# Refining a minibinder against a c-type cytochrome

The target is a c-type cytochrome from Pseudomonadota.

Target sequence: MRFALGAAVLIVVSGRLLASDADGQAALELGKDVFTSLAEPRCSVCHTLADAGAAGKVGPSLDEQQPTEDDVKLSIMEGGGVMPPYAGILTPEQIDAVAKYVSSVAGKTQ

Starting binder: SEERREYFKKFYEGEISDEEFAKEFDLDEDLLEVARGLKKIYEKLGDEEPFVDRLDKLIDIIESQ

A model of the two together, with the target as the first chain:
Amino acid sequence: MRFALGAAVLIVVSGRLLASDADGQAALELGKDVFTSLAEPRCSVCHTLADAGAAGKVGPSLDEQQPTEDDVKLSIMEGGGVMPPYAGILTPEQIDAVAKYVSSVAGKTQ
Amino acid sequence: SEERREYFKKFYEGEISDEEFAKEFDLDEDLLEVARGLKKIYEKLGDEEPFVDRLDKLIDIIESQ
Repeated sequence: MRFALGAAVLIVVSGRLLASDADGQAALELGKDVFTSLAEPRCSVCHTLADAGAAGKVGPSLDEQQPTEDDVKLSIMEGGGVMPPYAGILTPEQIDAVAKYVSSVAGKTQ
Repeated sequence: SEERREYFKKFYEGEISDEEFAKEFDLDEDLLEVARGLKKIYEKLGDEEPFVDRLDKLIDIIESQ
């Protein structure tokens, strides 16, 4: 089976492109995990975001607001009203990930 | 909804009583998680002592019901 090398080369080229997409996917998966589980309080108990299965009504519906990535990041860092600031609580990577996730899925059907 | 968001804003600003706010959430099993999570993070921040005290009272009201 010495010609698996040729197929491996093609897979390796595709793998580099998939690795770039996988970095983006990992960030989105981390963002969803922060939204549903890793933040305390969880974003999902306060916000509606259909992609996450979140129906929280304490805060605004993110599906209606459809915030930009920068808006989400600023809100998470600084808080506002009942929403606490998470700066120094969540890591910068977690904040970036959840901001990217929310902005990418808000207001989108399934 | 907007109505519930406005209710929370009023609670934060002290415009409704702790008992009135707790009654709104009697049927919401997530309220304890929200209240305890908010208390924990605001205690870490250290700047919101009057709100932390109000969260403590809210938790006591809910747990006593």

Every structure and binding outcome here is a prediction from modeled interfaces, not a measurement.

## Round 1: F8L and V34I

In silico, F8L with V34I should raise affinity for the target. The starting binder had no reliable docked position. Now its L8, in helix 1, rested against target V58 and V82, and its I34, in helix 3, against target V45, C46 and V58. Branched aliphatic side chains suit such nonpolar partners, though neither replacement could be credited separately. Both were kept.

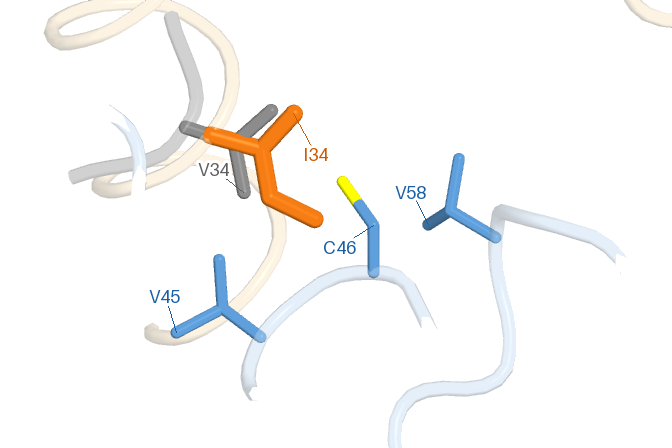
V34I beside target V45, C46 and V58, with the old side chain gray, the new one orange and target residues blue. Here and below, any dashes link polar atoms that lie close in one sampled model; the text counts only contacts that most of the models share.

## Round 2: F21Y, E33K and I41L

The predicted effect of F21Y, E33K and I41L was to weaken binding greatly. In helix 2, binder F21 had only grazed target V58. In helix 3, E33 had formed a salt bridge with target R42, and I41 had packed against target P84, Y86 and I89. The variant could not be placed reliably and was discarded. Putting a positive lysine opposite an arginine may have contributed.

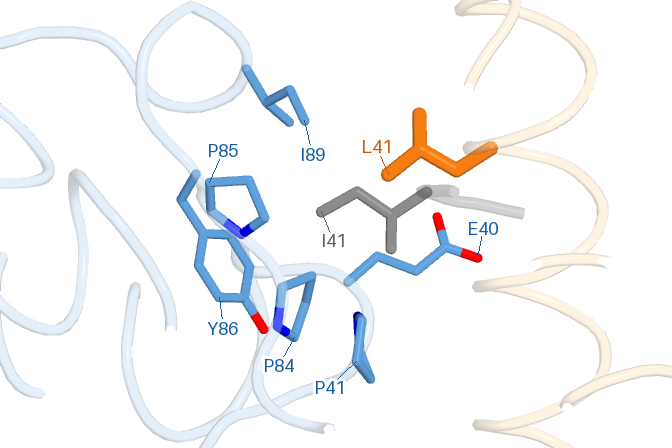
I41L, with the variant laid onto the earlier pose, near target E40, P41, P84, P85, Y86 and I89.

## Round 3: R4I and L31M

The binder bearing R4I and L31M was predicted to engage the target less tightly than the best design so far. Its R4, in helix 1, had hydrogen-bonded to the backbone of target K57 and lain against target V58 and G59, while L31, in helix 3, had brushed target V58. No dependable arrangement emerged, perhaps because an isoleucine side chain cannot donate that hydrogen bond. Neither replacement was kept.

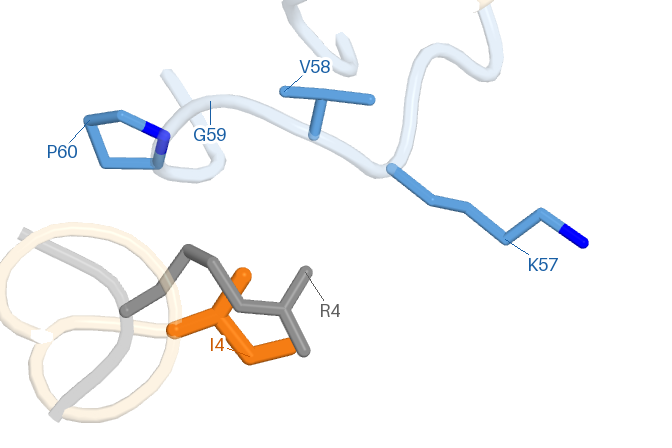
R4I, with the variant laid onto the earlier pose, near target K57, V58, G59 and P60.

## Round 4: S1T

Per the model, S1T probably impaired recognition of the target. The serine at the binder's N terminus had made only glancing contact with target P60, S61 and E64. Threonine keeps the hydroxyl and adds a methyl group, yet the docking became uncertain, which such faint contacts did not explain. S1 stayed.

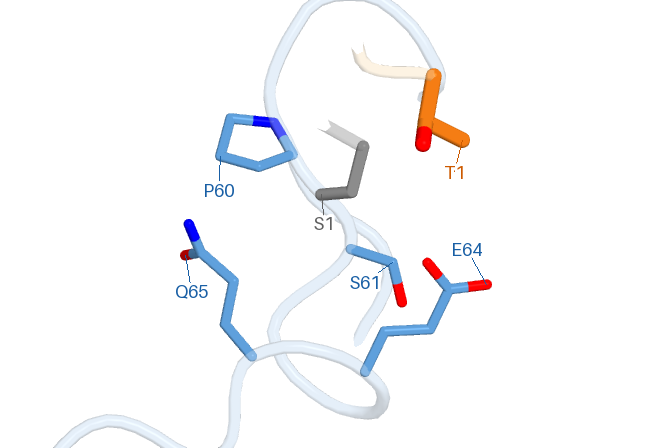
S1T near target P60, S61, E64 and Q65.

## Round 5: R4E and I34V

In silico, R4E with I34V should lower affinity sharply. Glutamate reversed the charge at binder position 4 and could not donate a hydrogen bond to the target K57 backbone. Valine shortened the side chain that had covered target V45, C46 and V58. Either could have cost the variant its settled position, and both were rejected.

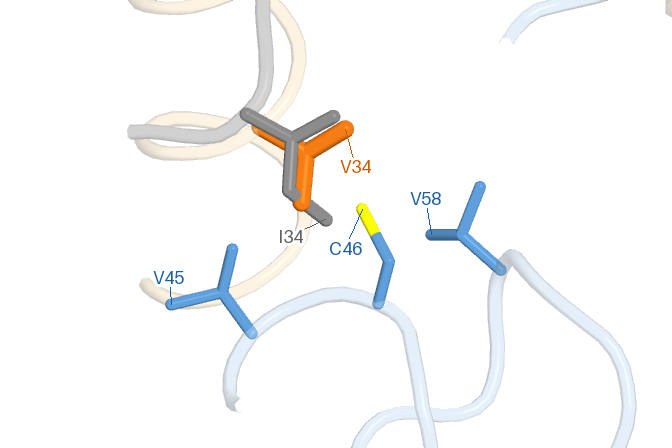
I34V beside target V45, C46 and V58.

## Round 6: L31V, E33K and I41L

What L31V, E33K and I41L did to modeled binding was weaken it. All three lay in the binder's helix 3, which no longer had a clear placement. Valine shortened a side chain that had hardly reached target V58, and the other two again altered the contacts with target R42 and with target P84, Y86 and I89. Their shares could not be separated, and the set was dropped.

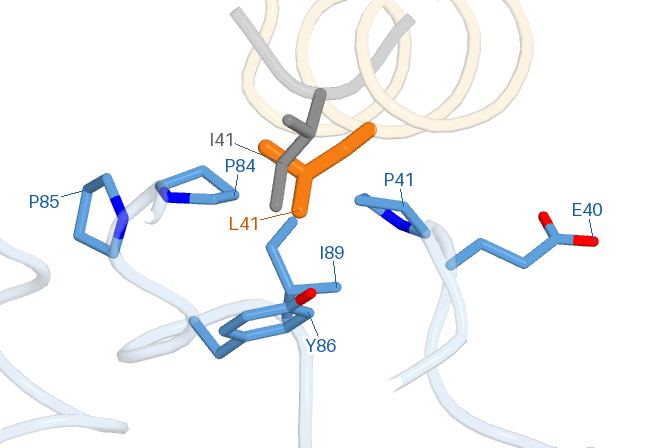
I41L near target E40, P41, P84, P85, Y86 and I89.

## Round 7: K9E and Y12R

With K9E and Y12R, the binder was expected to hold the target less tightly than the best design so far. In its helix 1, K9 had lacked a lasting target contact, but Y12 had leaned on target G81 and V82. A flexible, charged arginine may have suited that uncharged surface less well than a ring. The variant found no convincing pose and was set aside.

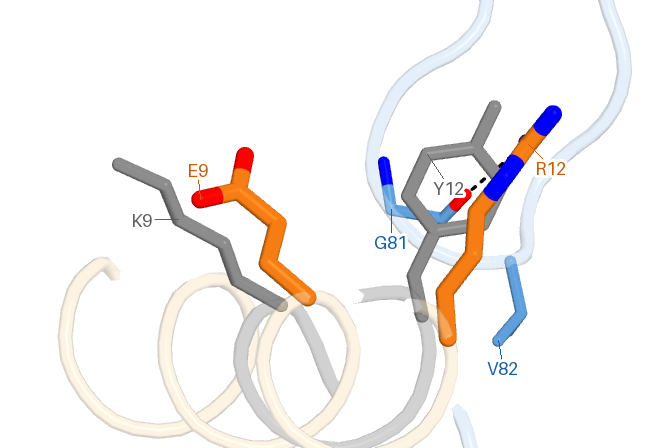
Y12R and K9E, shown with target G81 and V82.

## Round 8: F25E and K40N

Per the model, F25E with K40N probably impaired recognition. Binder F25, in helix 2, had packed against target V58, and binder K40, in helix 3, had paired with target E40. Glutamate is a poor partner for valine, and neutral asparagine cannot form a salt bridge, so either might explain the uncertain docking. Neither was retained.

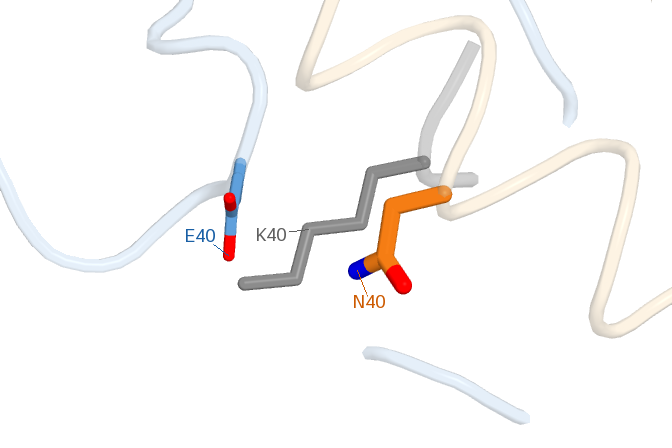
K40N beside target E40.

## Round 9: I34L and L45K

In silico, I34L with L45K should reduce affinity substantially. Both altered nonpolar contacts of the binder's helix 3. Leucine changed the branching of the side chain facing target V45, C46 and V58, and lysine brought a charge where L45 had rested on target P85. No trustworthy complex resulted, and the pair was discarded.

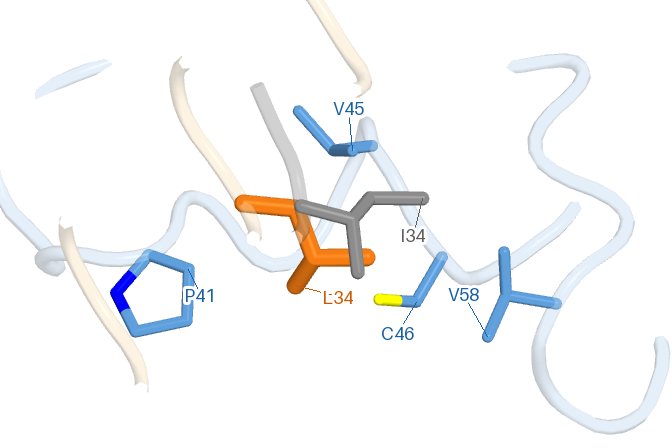
I34L near target P41, V45, C46 and V58.

## Round 10: I41L

The computed effect of I41L alone was to weaken binding. Binder I41 had fitted against target P84, Y86 and I89, whereas the leucine variant had no reliable placement. The two side chains are equal in size and similarly hydrophobic, so the position of the branch probably mattered. I41L may therefore have contributed in rounds 2 and 6 as well. Isoleucine stayed.

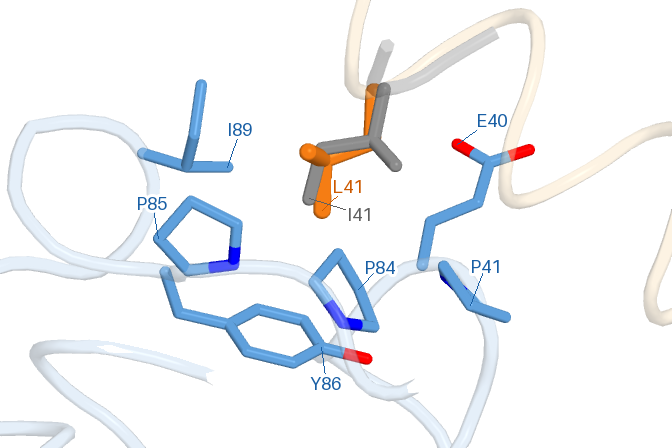
I41L on its own, near target E40, P41, P84, P85, Y86 and I89.

## Round 11: F25L, L38Q and K40Q

The binder bearing F25L, L38Q and K40Q was predicted to engage the target far less tightly than the best design so far. It gave up the ring touching target V58 and the charge paired with target E40. It also put a polar amide in helix 3 where L38 had packed against target P41 and P84. These losses plausibly combined to leave the docking unresolved, and none was carried forward.

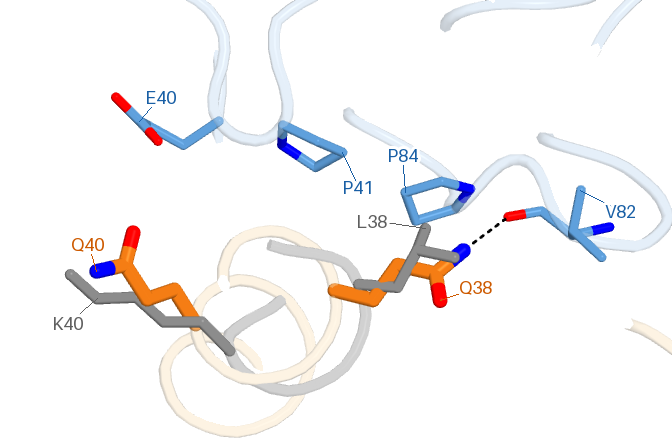
L38Q and K40Q near target E40, P41, V82 and P84.

## Round 12: E29P

Per the model, E29P probably enhanced recognition by a wide margin. Neither side chain at binder position 29 contacted the target consistently, although binder L38 gained packing against target V82. Proline restricts the backbone and is often well suited to the first turn of a helix, so it may have helped by steadying the start of helix 3. It was kept.

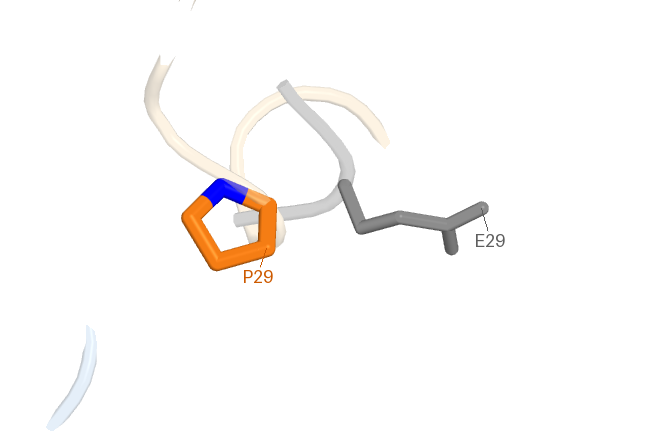
E29P, with no target residue close enough to draw.

## Round 13: D30W and G37L

In silico, D30W with G37L should lower affinity steeply. In the binder's helix 3, D30 had lain against target V45, and G37 had just skimmed target E40 and P41. Both replacements added much bulk close to the target, so crowding may explain why no clear pose remained. They were rejected.

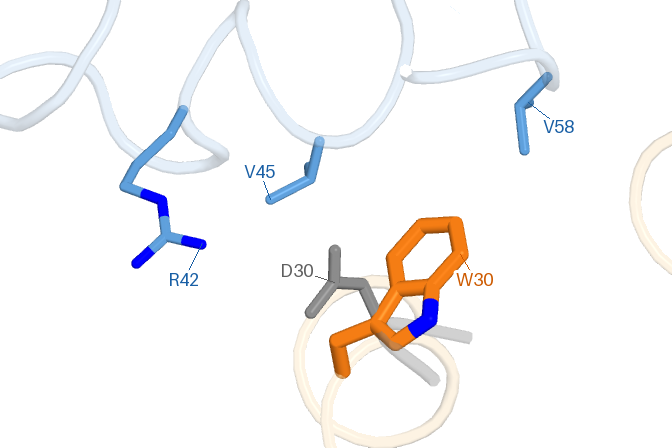
D30W near target R42, V45 and V58.

## Round 14: R4H and Y42F

The predicted effect of R4H with Y42F was much weaker binding. Binder H4 still touched target V58 but lost arginine's hydrogen bond to target K57 and its packing on target G59 and P60. In helix 3, F42 still met target P84 but lacked the hydroxyl that had bonded to the target G81 backbone.

The binder shifted, separating its Y12, F25 and L38 from target G81, V58 and V82, respectively. The two hydrogen bonds may have helped hold that arrangement. Neither replacement was kept.

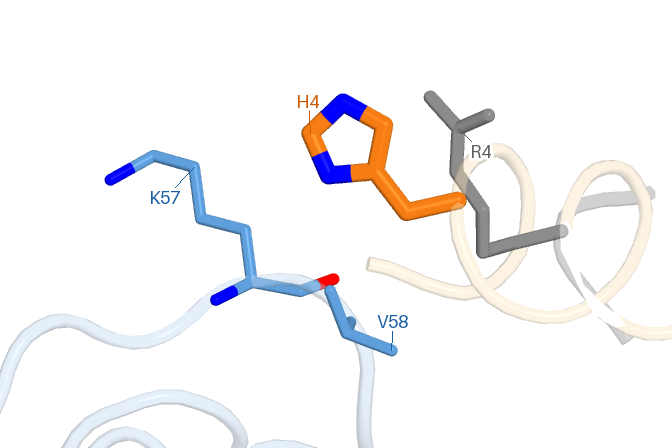
R4H, with the old binder laid onto the new pose, near target K57 and V58.

## Round 15: E2D and Y12F

The binder bearing E2D and Y12F was predicted to engage the target more tightly than the best design so far. In its helix 1, position 2 made no steady contact before or after, and F12 gave up tyrosine's packing on target G81 and V82.

The pose moved, and binder R4 left target K57, V58 and G59. Meanwhile binder K40, L45 and R54 gained packing on target E40, I89 and V82, respectively. The benefit seemed to come from this repositioning toward helices 3 and 4. Both replacements were carried forward.

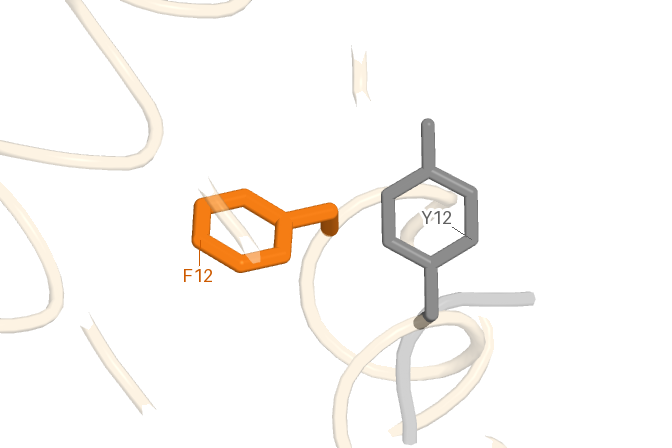
Y12F, with the old binder laid onto the new pose and no target residue close enough to draw.

## Round 16: D18A and R54A

Per the model, D18A with R54A probably impaired recognition severely. Binder position 18, in helix 2, had no lasting target contact in either form. In helix 4, R54 had packed on target V82 and P84 and hydrogen-bonded to the target M83 backbone, and A54 kept none of this.

The binder shifted. Its L8 and Y42 gained contacts, but its K57 left target G81 and V82, and its L58 left target V58. Helix 4's loosened hold may explain the result, without showing which replacement caused it. Both were dropped.

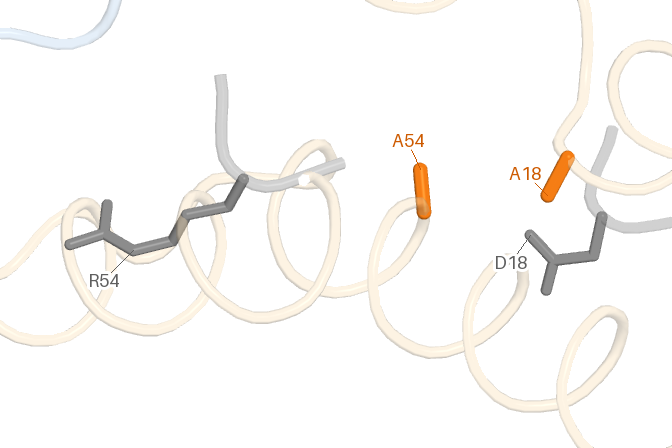
R54A and D18A, with the old binder laid onto the new pose and no target residue close enough to draw.

## Round 17: L45H

In silico, L45H should lower affinity. Binder L45 had packed against target I89, whereas histidine met target P85 and hydrogen-bonded to the target A87 backbone. Binder I61, I62 and Q65 also gained contacts, while binder K57 left target G81. The new contacts apparently did not repay the losses, perhaps because a polar ring suited this spot less well. Leucine stayed.

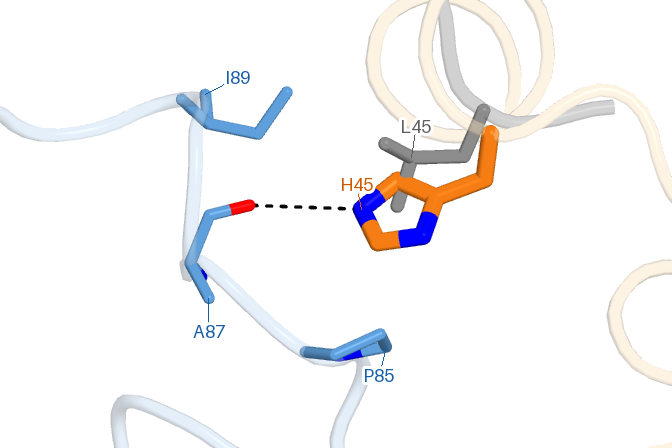
L45H near target P85, A87 and I89.

## Round 18: D26S, L38I and R54A

What D26S, L38I and R54A did to modeled binding was strengthen it. Binder position 26, in a loop, had no steady target contact either way, and I38 preserved leucine's packing on target P84. A54 lost arginine's contacts with target M83 and P84 but this time still touched target V82.

Binder Y42 gained packing on target P84 and P85, while binder D30 and L45 left target V45 and I89, respectively. Set beside round 16, this suggested that the effect of R54A depended on its companions. All three were kept.

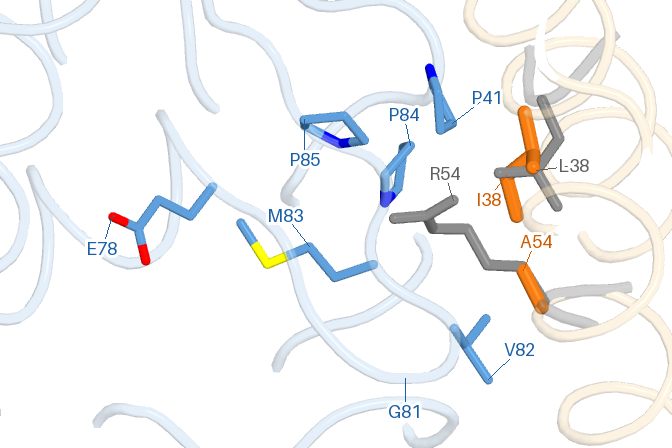
R54A and L38I near target P41, E78, G81, V82, M83, P84 and P85.

## The resulting design

The round 18 binder was the best overall, with a confidently modeled interface and much stronger predicted binding than the start. It carried E2D, F8L, Y12F, D26S, E29P, V34I, L38I and R54A.

Final binder: SDERREYLKKFFEGEISDEEFAKEFSLDPDLLEIARGIKKIYEKLGDEEPFVDALDKLIDIIESQ

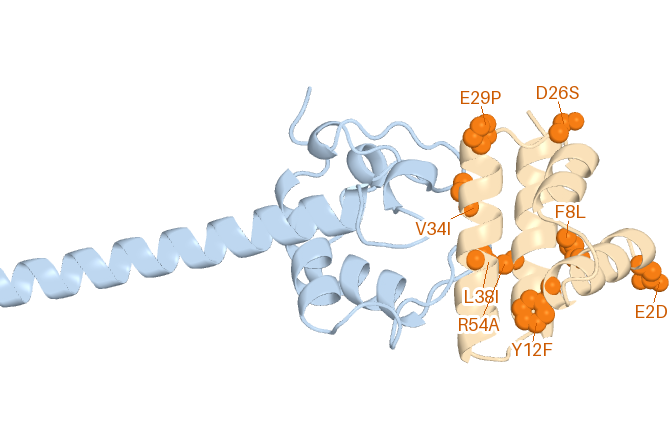
The final complex, with the target pale blue, the binder pale orange and side chains that differ from the start as orange spheres.

## What this target wants from a binder

The predictions favor a largely nonpolar face on helix 3. Binder I34 covered target V45 and C46, while I38, I41 and the ring of Y42 gathered around target P84, with I41 also reaching target Y86 and I89. Charged partners flanked this face: acidic binder E33 for target R42, and basic binder K40 for target E40. Helix 4 added packing from binder A54, K57 and L58 around target G81, V82 and V58. Away from the interface, proline was favored at binder position 29.

The predictions argue against leucine at binder position 41, histidine at 45 and threonine at 1, each tested alone. Less certainly, since these came in combinations, they discourage removing the salt bridges, exchanging I34 for valine or leucine, making position 38 polar, and adding bulk at 30 and 37.